# A Helical Minibinder for a Ribonuclease P Protein

The binder covered a surface made of short helices, strands and connecting loops, where aromatic and aliphatic side chains lay among lysines and arginines. This surface belonged to the protein component of ribonuclease P from Gammaproteobacteria, and the 65-residue minibinder met it with two helices. All structures and binding effects described here were predicted by computation, and none was measured.

Target sequence: MNYRFTRAQRLLTPADYSRTFDHPFRSSDRYFTVLAKAQAEKGQGRLGLAIAKKQLKKAHDRNLVKRIVRESFRLQQEKLTGFDIVVLVKGNVSLDNRQLLHQSLKQHWERIEKL

Starting binder sequence: MMTRRERRREVRNLLFQYEGLVEVHNEFVREARRKGEMTPATRRALRRFMEFIVRVRRHRLRVAQ

Computed backbone of the complex, before any changes:
């Protein structure tokens, strides 16, 4: 297992993003909307992120949220084999309690695993 | 039945989500230019993605309003 999030795990193309949005499994809470689409040929899980600049105006904050999501995905990646996943960040994401963000993401990953 | 306040919040959240997708599109464009890979096929794929974003946004906003 690679000890860091690899480039292969974030290789969603424009077409992959569009396909992921076509009738996906959807899991949503106050921090994130997570979309999951089964891969045609099962392989390593892949992750895409979407964060509006207007929602998190500071680049540092956007980079921090990206790191949190990628780290959480990396730690659970065996559960996410066979899925393309897009995480949409919602307007009430709070960076004051990163543990809540990790807990939220873990619950989303578990819902995908049960598919 | 959503209240007017809840509907406004839902619309705002949808707009932020789709603005996030526009940022993803723009990063794909920047990456293709940086790598010198802005081929006609790549331009077509990026145009299709932007058209998809606009189409889904329009539909979701219509349903939410």
């Amino acid at each position: 297992m690679n000890y860091r999030f690899t480039r292969a795990q974030r290789l969603l193309t424009p077409a992959d993003y569009s396909r992921t949005f076509d009738h996906p499994f959807r899991s949503s809470d106050r921090y994130f909307t997570v979309l999951a689409k089964a891969q045609a040929e099962k392989g390593q899980g892949r992750l895409g992120l979407a964060i509006a600049k207007k929602q998190l105006k500071k680049a540092h904050d956007r980079n921090l949220v990206k790191r949190i999501v990628r780290e959480s995905f990396r730690l659970q990646q065996e559960k996410l084999t066979g899925f393309d996943i897009v995480v949409l960040v919602k307007g009430n994401v709070s960076l004051d309690n990163r543990q809540l963000l990790h807990q939220s993401l873990k619950q989303h990953w578990e819902r995908i695993e049960k598919l | 039945m959503m209240t007017r306040r809840e509907r406004r919040r839902e619309v705002r959240n949808l707009l932020f989500q789709y603005e996030g997708l526009v940022e993803v599109h723009n990063e794909f464009v920047r990456e293709a230019r940086r790598k010198g890979e802005m081929t006609p096929a790549t331009r077509r794929a990026l145009r299709r993605f932007m058209e998809f974003i606009v189409r889904v946004r329009r539909h979701r906003l219509r349903v939410a309003q």

Each design was made by mutating the parent sequence, the best binder found up to that point, and was compared with it. Mutations always refer to the binder.

## The surface around target P14 and Y17

F28E, in the first helix, ranked worse than the parent sequence. The phenylalanine had rested against target L12, T13, P14 and Y17, whereas glutamate made no lasting contact. A carboxylate is costly to strip of water and was probably a poor partner for this largely nonpolar patch.

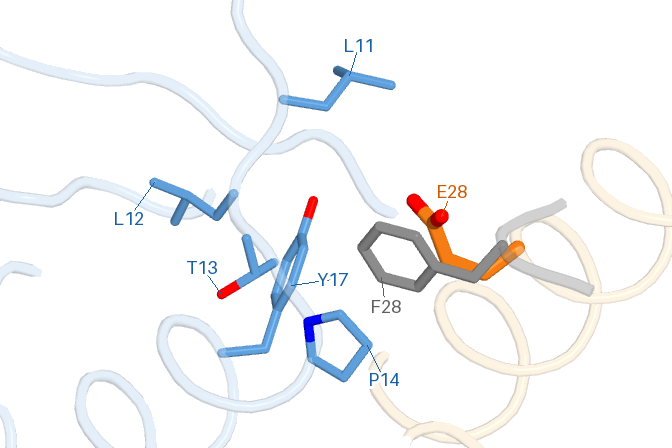
F28E beside target L12, T13, P14 and Y17, with the old side chain gray, the new one orange and target residues blue. These views use one predicted model apiece and draw its polar contacts as dashes; the text counts only contacts that most of the models share.

G20N/F28Y/F52Y was predicted to destabilize the complex. Where glycine had only grazed the target, N20 hydrogen-bonded to the backbone of target A52 and touched L88. Y28 traded nonpolar packing for a hydrogen bond to the target L12 backbone, while Y52, in the second helix, kept target F21 but lost S18. The binder also moved, so the loss could not be assigned to one mutation.

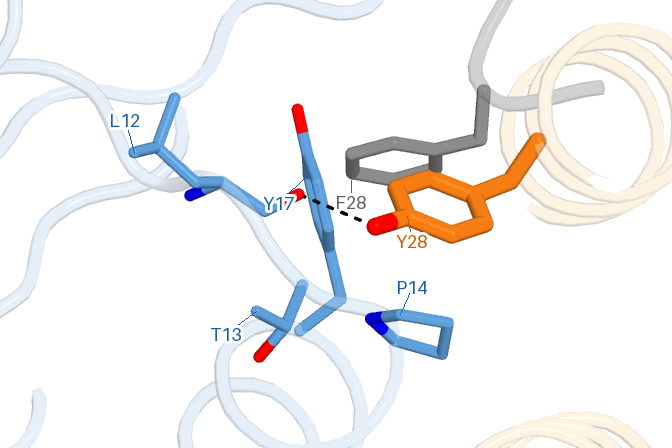
F28Y with target L12, T13, P14 and Y17.

L46M, in the second helix, left the ranking essentially unchanged. Methionine lay against target P14, which leucine had only brushed, but this closer contact brought no evident benefit.

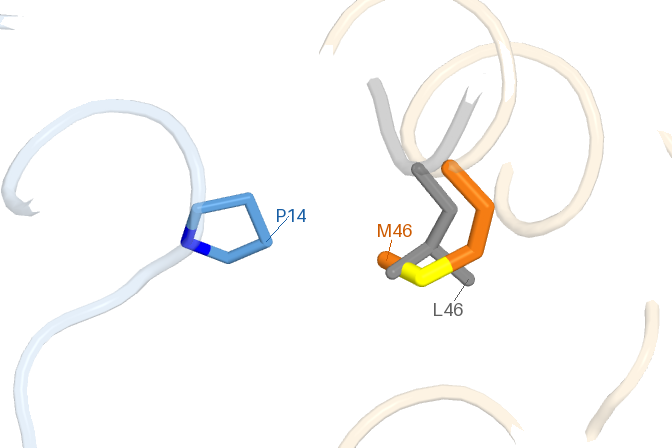
L46M next to target P14.

With V24W, the design ranked worse. Valine had fitted against target Y17 and A50. Tryptophan reached T13, P14 and Y17 instead and hydrogen-bonded to Y17. Although binder A45 and F52 gained contacts, binder F28 lost target L12, T13 and Y17, suggesting that the bulky indole crowded out a useful neighbor.

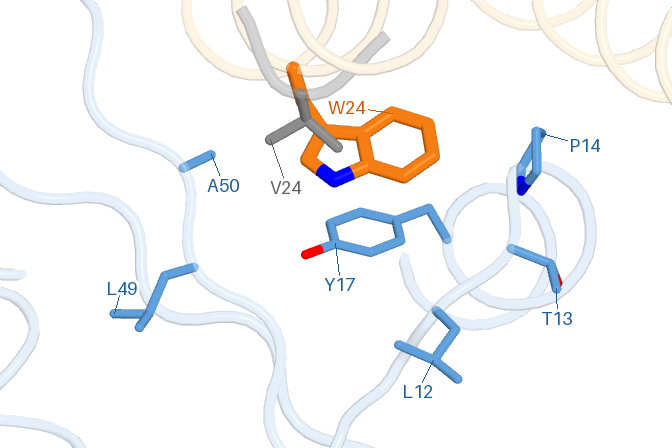
V24W among target L12, T13, P14, Y17, L49 and A50.

## The first helix along target F21, Y17 and K53

Q17T/L21I/A45G ranked about level with the parent sequence. T17 still touched target L88, I21 still met target F21, and G45, like alanine, only skimmed target P14. The preserved contacts were consistent with the neutral result.

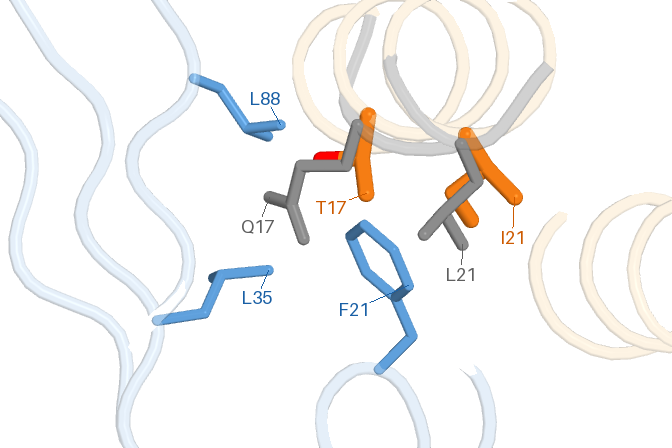
Q17T and L21I near target F21, L35 and L88, with the old binder superimposed on the new pose.

E23P was predicted to destabilize the complex severely. Glutamate had lain against target K53 and formed a salt bridge with it, but the mutant could not be placed reliably on the target. Proline lacks an amide hydrogen and restricts the backbone, so it may have distorted the first helix as well as removing the charge.

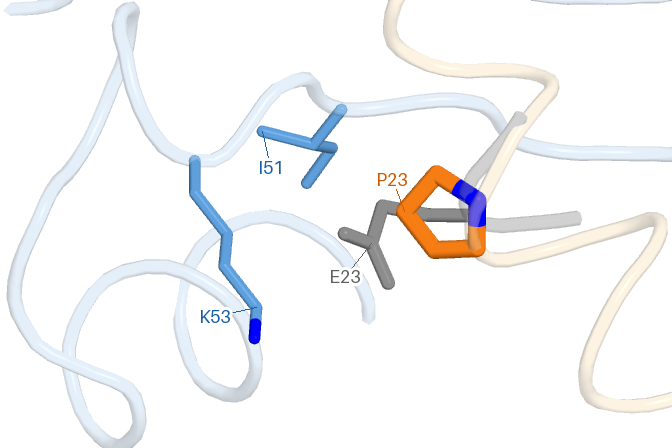
E23P beside target I51 and K53.

L21Q/E23R/V24A also ranked far worse, and its binding arrangement was uncertain. It made the partner of target F21 polar, put a positive charge where glutamate had paired with target K53, and shortened the side chain facing target Y17 and A50. Any of these could have contributed.

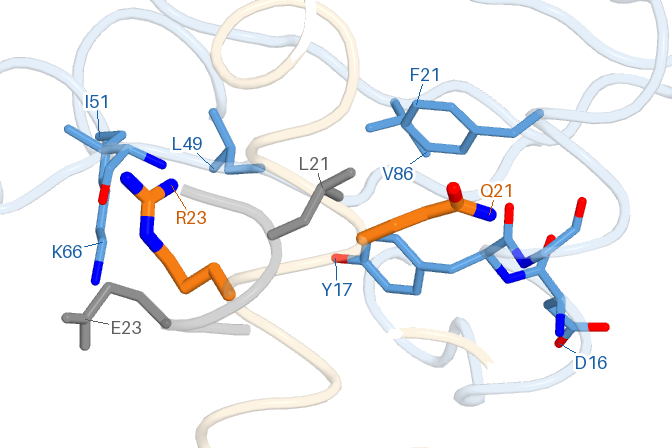
L21Q and E23R laid onto the earlier design's pose, with target Y17, F21, I51 and K66 among the residues shown.

F28L made little difference to the ranking. Leucine gave up target L12 and T13 but retained P14 and Y17. Together with F28E, this suggested that nonpolar cover of those two residues mattered more than an aromatic ring.

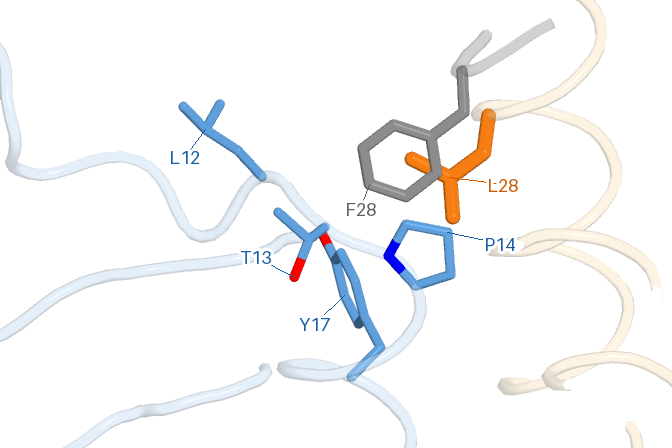
F28L with target L12, T13, P14 and Y17.

E23Q likewise ranked about the same. The salt bridge to target K53 disappeared, but glutamine lay along target A52 and K53 and hydrogen-bonded to the backbones of I51 and K53. Elsewhere, binder F16 gained target K54 and binder F52 lost S18. The negative charge thus seemed dispensable, pointing to backbone distortion as the likelier problem with proline.

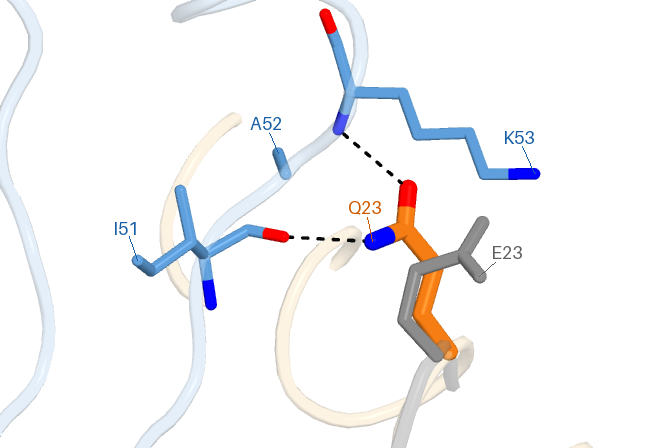
E23Q alongside target I51, A52 and K53.

E19D/L21D/F49L was predicted to be strongly destabilizing, and no dependable model of the complex emerged. The mutations shortened the acid that had paired with target K54, placed a charge at the hydrophobic contact with target F21, and removed the ring that had covered target P14 and Y17. Burying aspartate was a plausible cause, though its effect was not isolated.

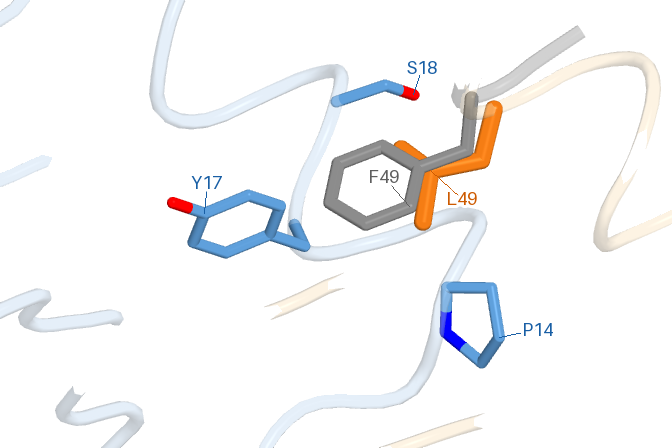
F49L near target P14, Y17 and S18.

## The second helix along target F21 and S18

V56F ranked far better and became the parent sequence. Valine had made no sustained contact, whereas phenylalanine reached target F21 and L88, probably covering hydrophobic surface that the shorter side chain had left open. Binder E10 also gained a salt bridge to target K90, F16 met target K54, and Q17 hydrogen-bonded to target T33, although binder F28 lost target L12.

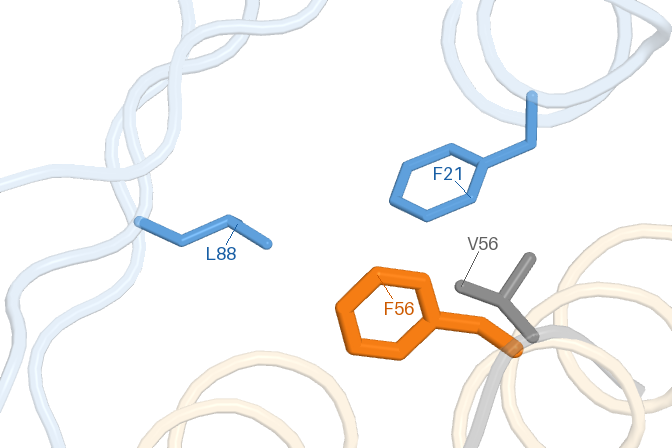
V56F with target F21 and L88, the old binder superimposed on the new pose.

R9A/E19Q/F56Q ranked worse than this new parent. Position 9 lost a marginal contact with target N92, and position 19 exchanged its salt bridge to target K54 for contact with A52. Q56 only grazed target F21 and R26, and binder F52 lost target F21 and D22. Weaker packing around target F21 was a reasonable explanation, but the other mutations could have shared the responsibility.

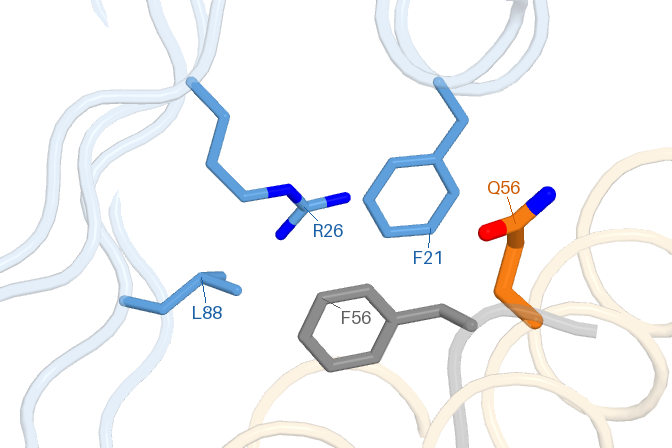
F56Q near target F21, R26 and L88.

F52Y was predicted to stabilize the complex and was carried forward. Tyrosine touched target S18, F21 and D22, just as phenylalanine had, so the contacts did not explain the gain. This mutation had appeared in an unfavorable triple mutant on the starting sequence, a reminder that a group's result need not apply to each member.

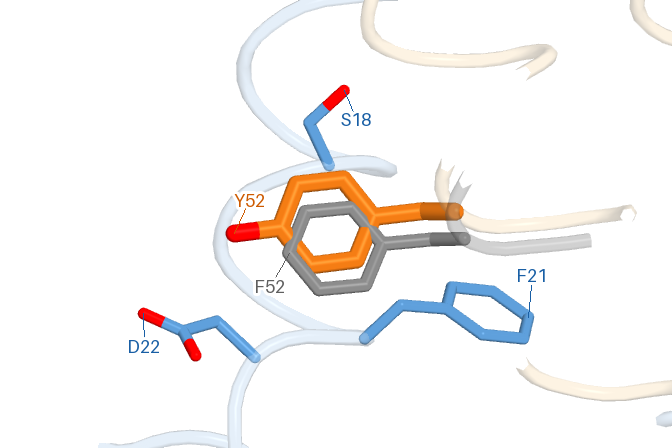
F52Y against target S18, F21 and D22.

For F49K, the ranking was far worse. Phenylalanine had covered target P14 and Y17, with its backbone hydrogen-bonded to target S18, but lysine retained only P14. The binder shifted, and its N13 lost target K90, G91 and N92. A flexible, charged side chain apparently could not replace the broad nonpolar ring.

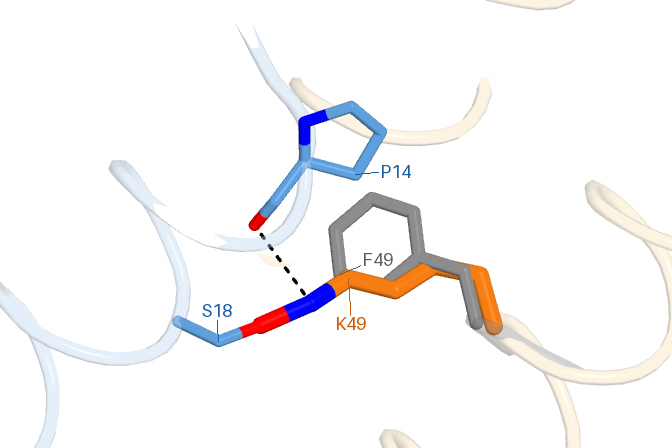
F49K with target P14 and S18, the old binder superimposed on the new pose.

F49T, too, was predicted to destabilize the complex greatly. Threonine touched target F21 instead of P14 and Y17. Binder A45 and F16 picked up contacts, but binder L21 lost target A50, and Y52 lost target S18 and D22. Since both charged and neutral replacements fared badly, the common cause was probably loss of the ring against target Y17.

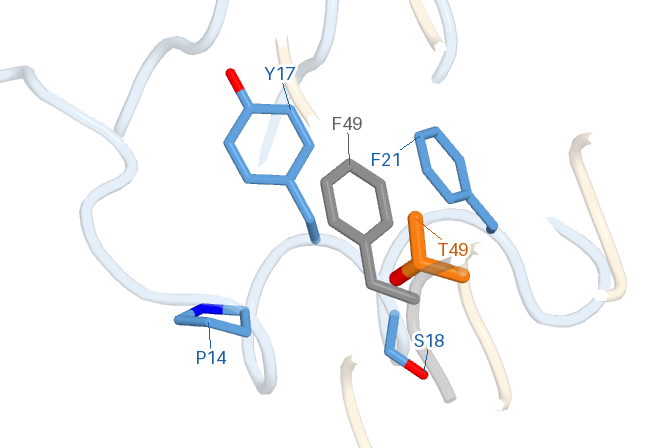
F49T among target P14, Y17, S18 and F21.

## The edges near target R26 and K54

N13L/E19W/Y52F ranked better and replaced the parent sequence. N13 had touched target K90 and hydrogen-bonded to N92 and the G91 backbone, whereas L13 lay against target R26. W19 rested on target K54, which glutamate had only brushed in this parent. Both new side chains may have suited the long aliphatic stems of these basic residues. F52 kept the same partners as tyrosine.

The binder also repositioned. Its E10 formed a salt bridge with target R26, although its R9 approached the same positive charge. Binder F16 exchanged target K54 for T33, and Q17 lost target T33 and K90. No single mutation could be credited with the improvement.

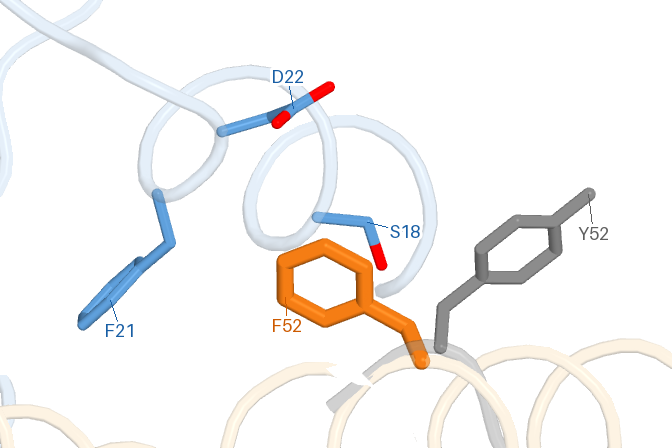
Y52F with target S18, F21 and D22, the old binder superimposed on the new pose.

## The interface as a whole

The best design carried N13L/E19W/V56F, with position 52 restored to phenylalanine. It ranked far better than the starting binder, and its interface was predicted with confidence.

Final binder sequence: MMTRRERRREVRLLLFQYWGLVEVHNEFVREARRKGEMTPATRRALRRFMEFIVRFRRHRLRVAQ

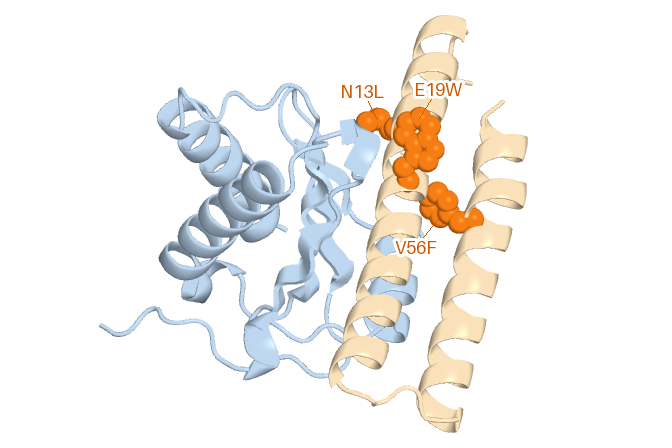
The final complex, with the target pale blue, the binder pale orange and side chains that differ from the start shown as orange spheres.

The predictions favored nonpolar cover of target P14, Y17 and F21. On the binder, this meant phenylalanine at 49, phenylalanine or leucine at 28, compact valine at 24, leucine or isoleucine at 21, and an aromatic ring at 52. Phenylalanine at 56 gave the largest predicted gain by reaching target F21 and L88, although it made no steady contact in the final model. There, binder F16 and Q17 covered target L88.

Toward the edges, the predictions accepted glutamate or glutamine at binder position 23 and favored L13 and W19 as part of a combined change. Binder E10 and E27 formed modelled salt bridges with target R26 and K66. The predictions argued against proline at 23, tryptophan at 24, glutamate at 28, and lysine or threonine at 49. Polar residues at 21 and 56 were also suspect, though tested only in combination. New hydrogen bonds did not rescue designs that gave up the central hydrophobic packing.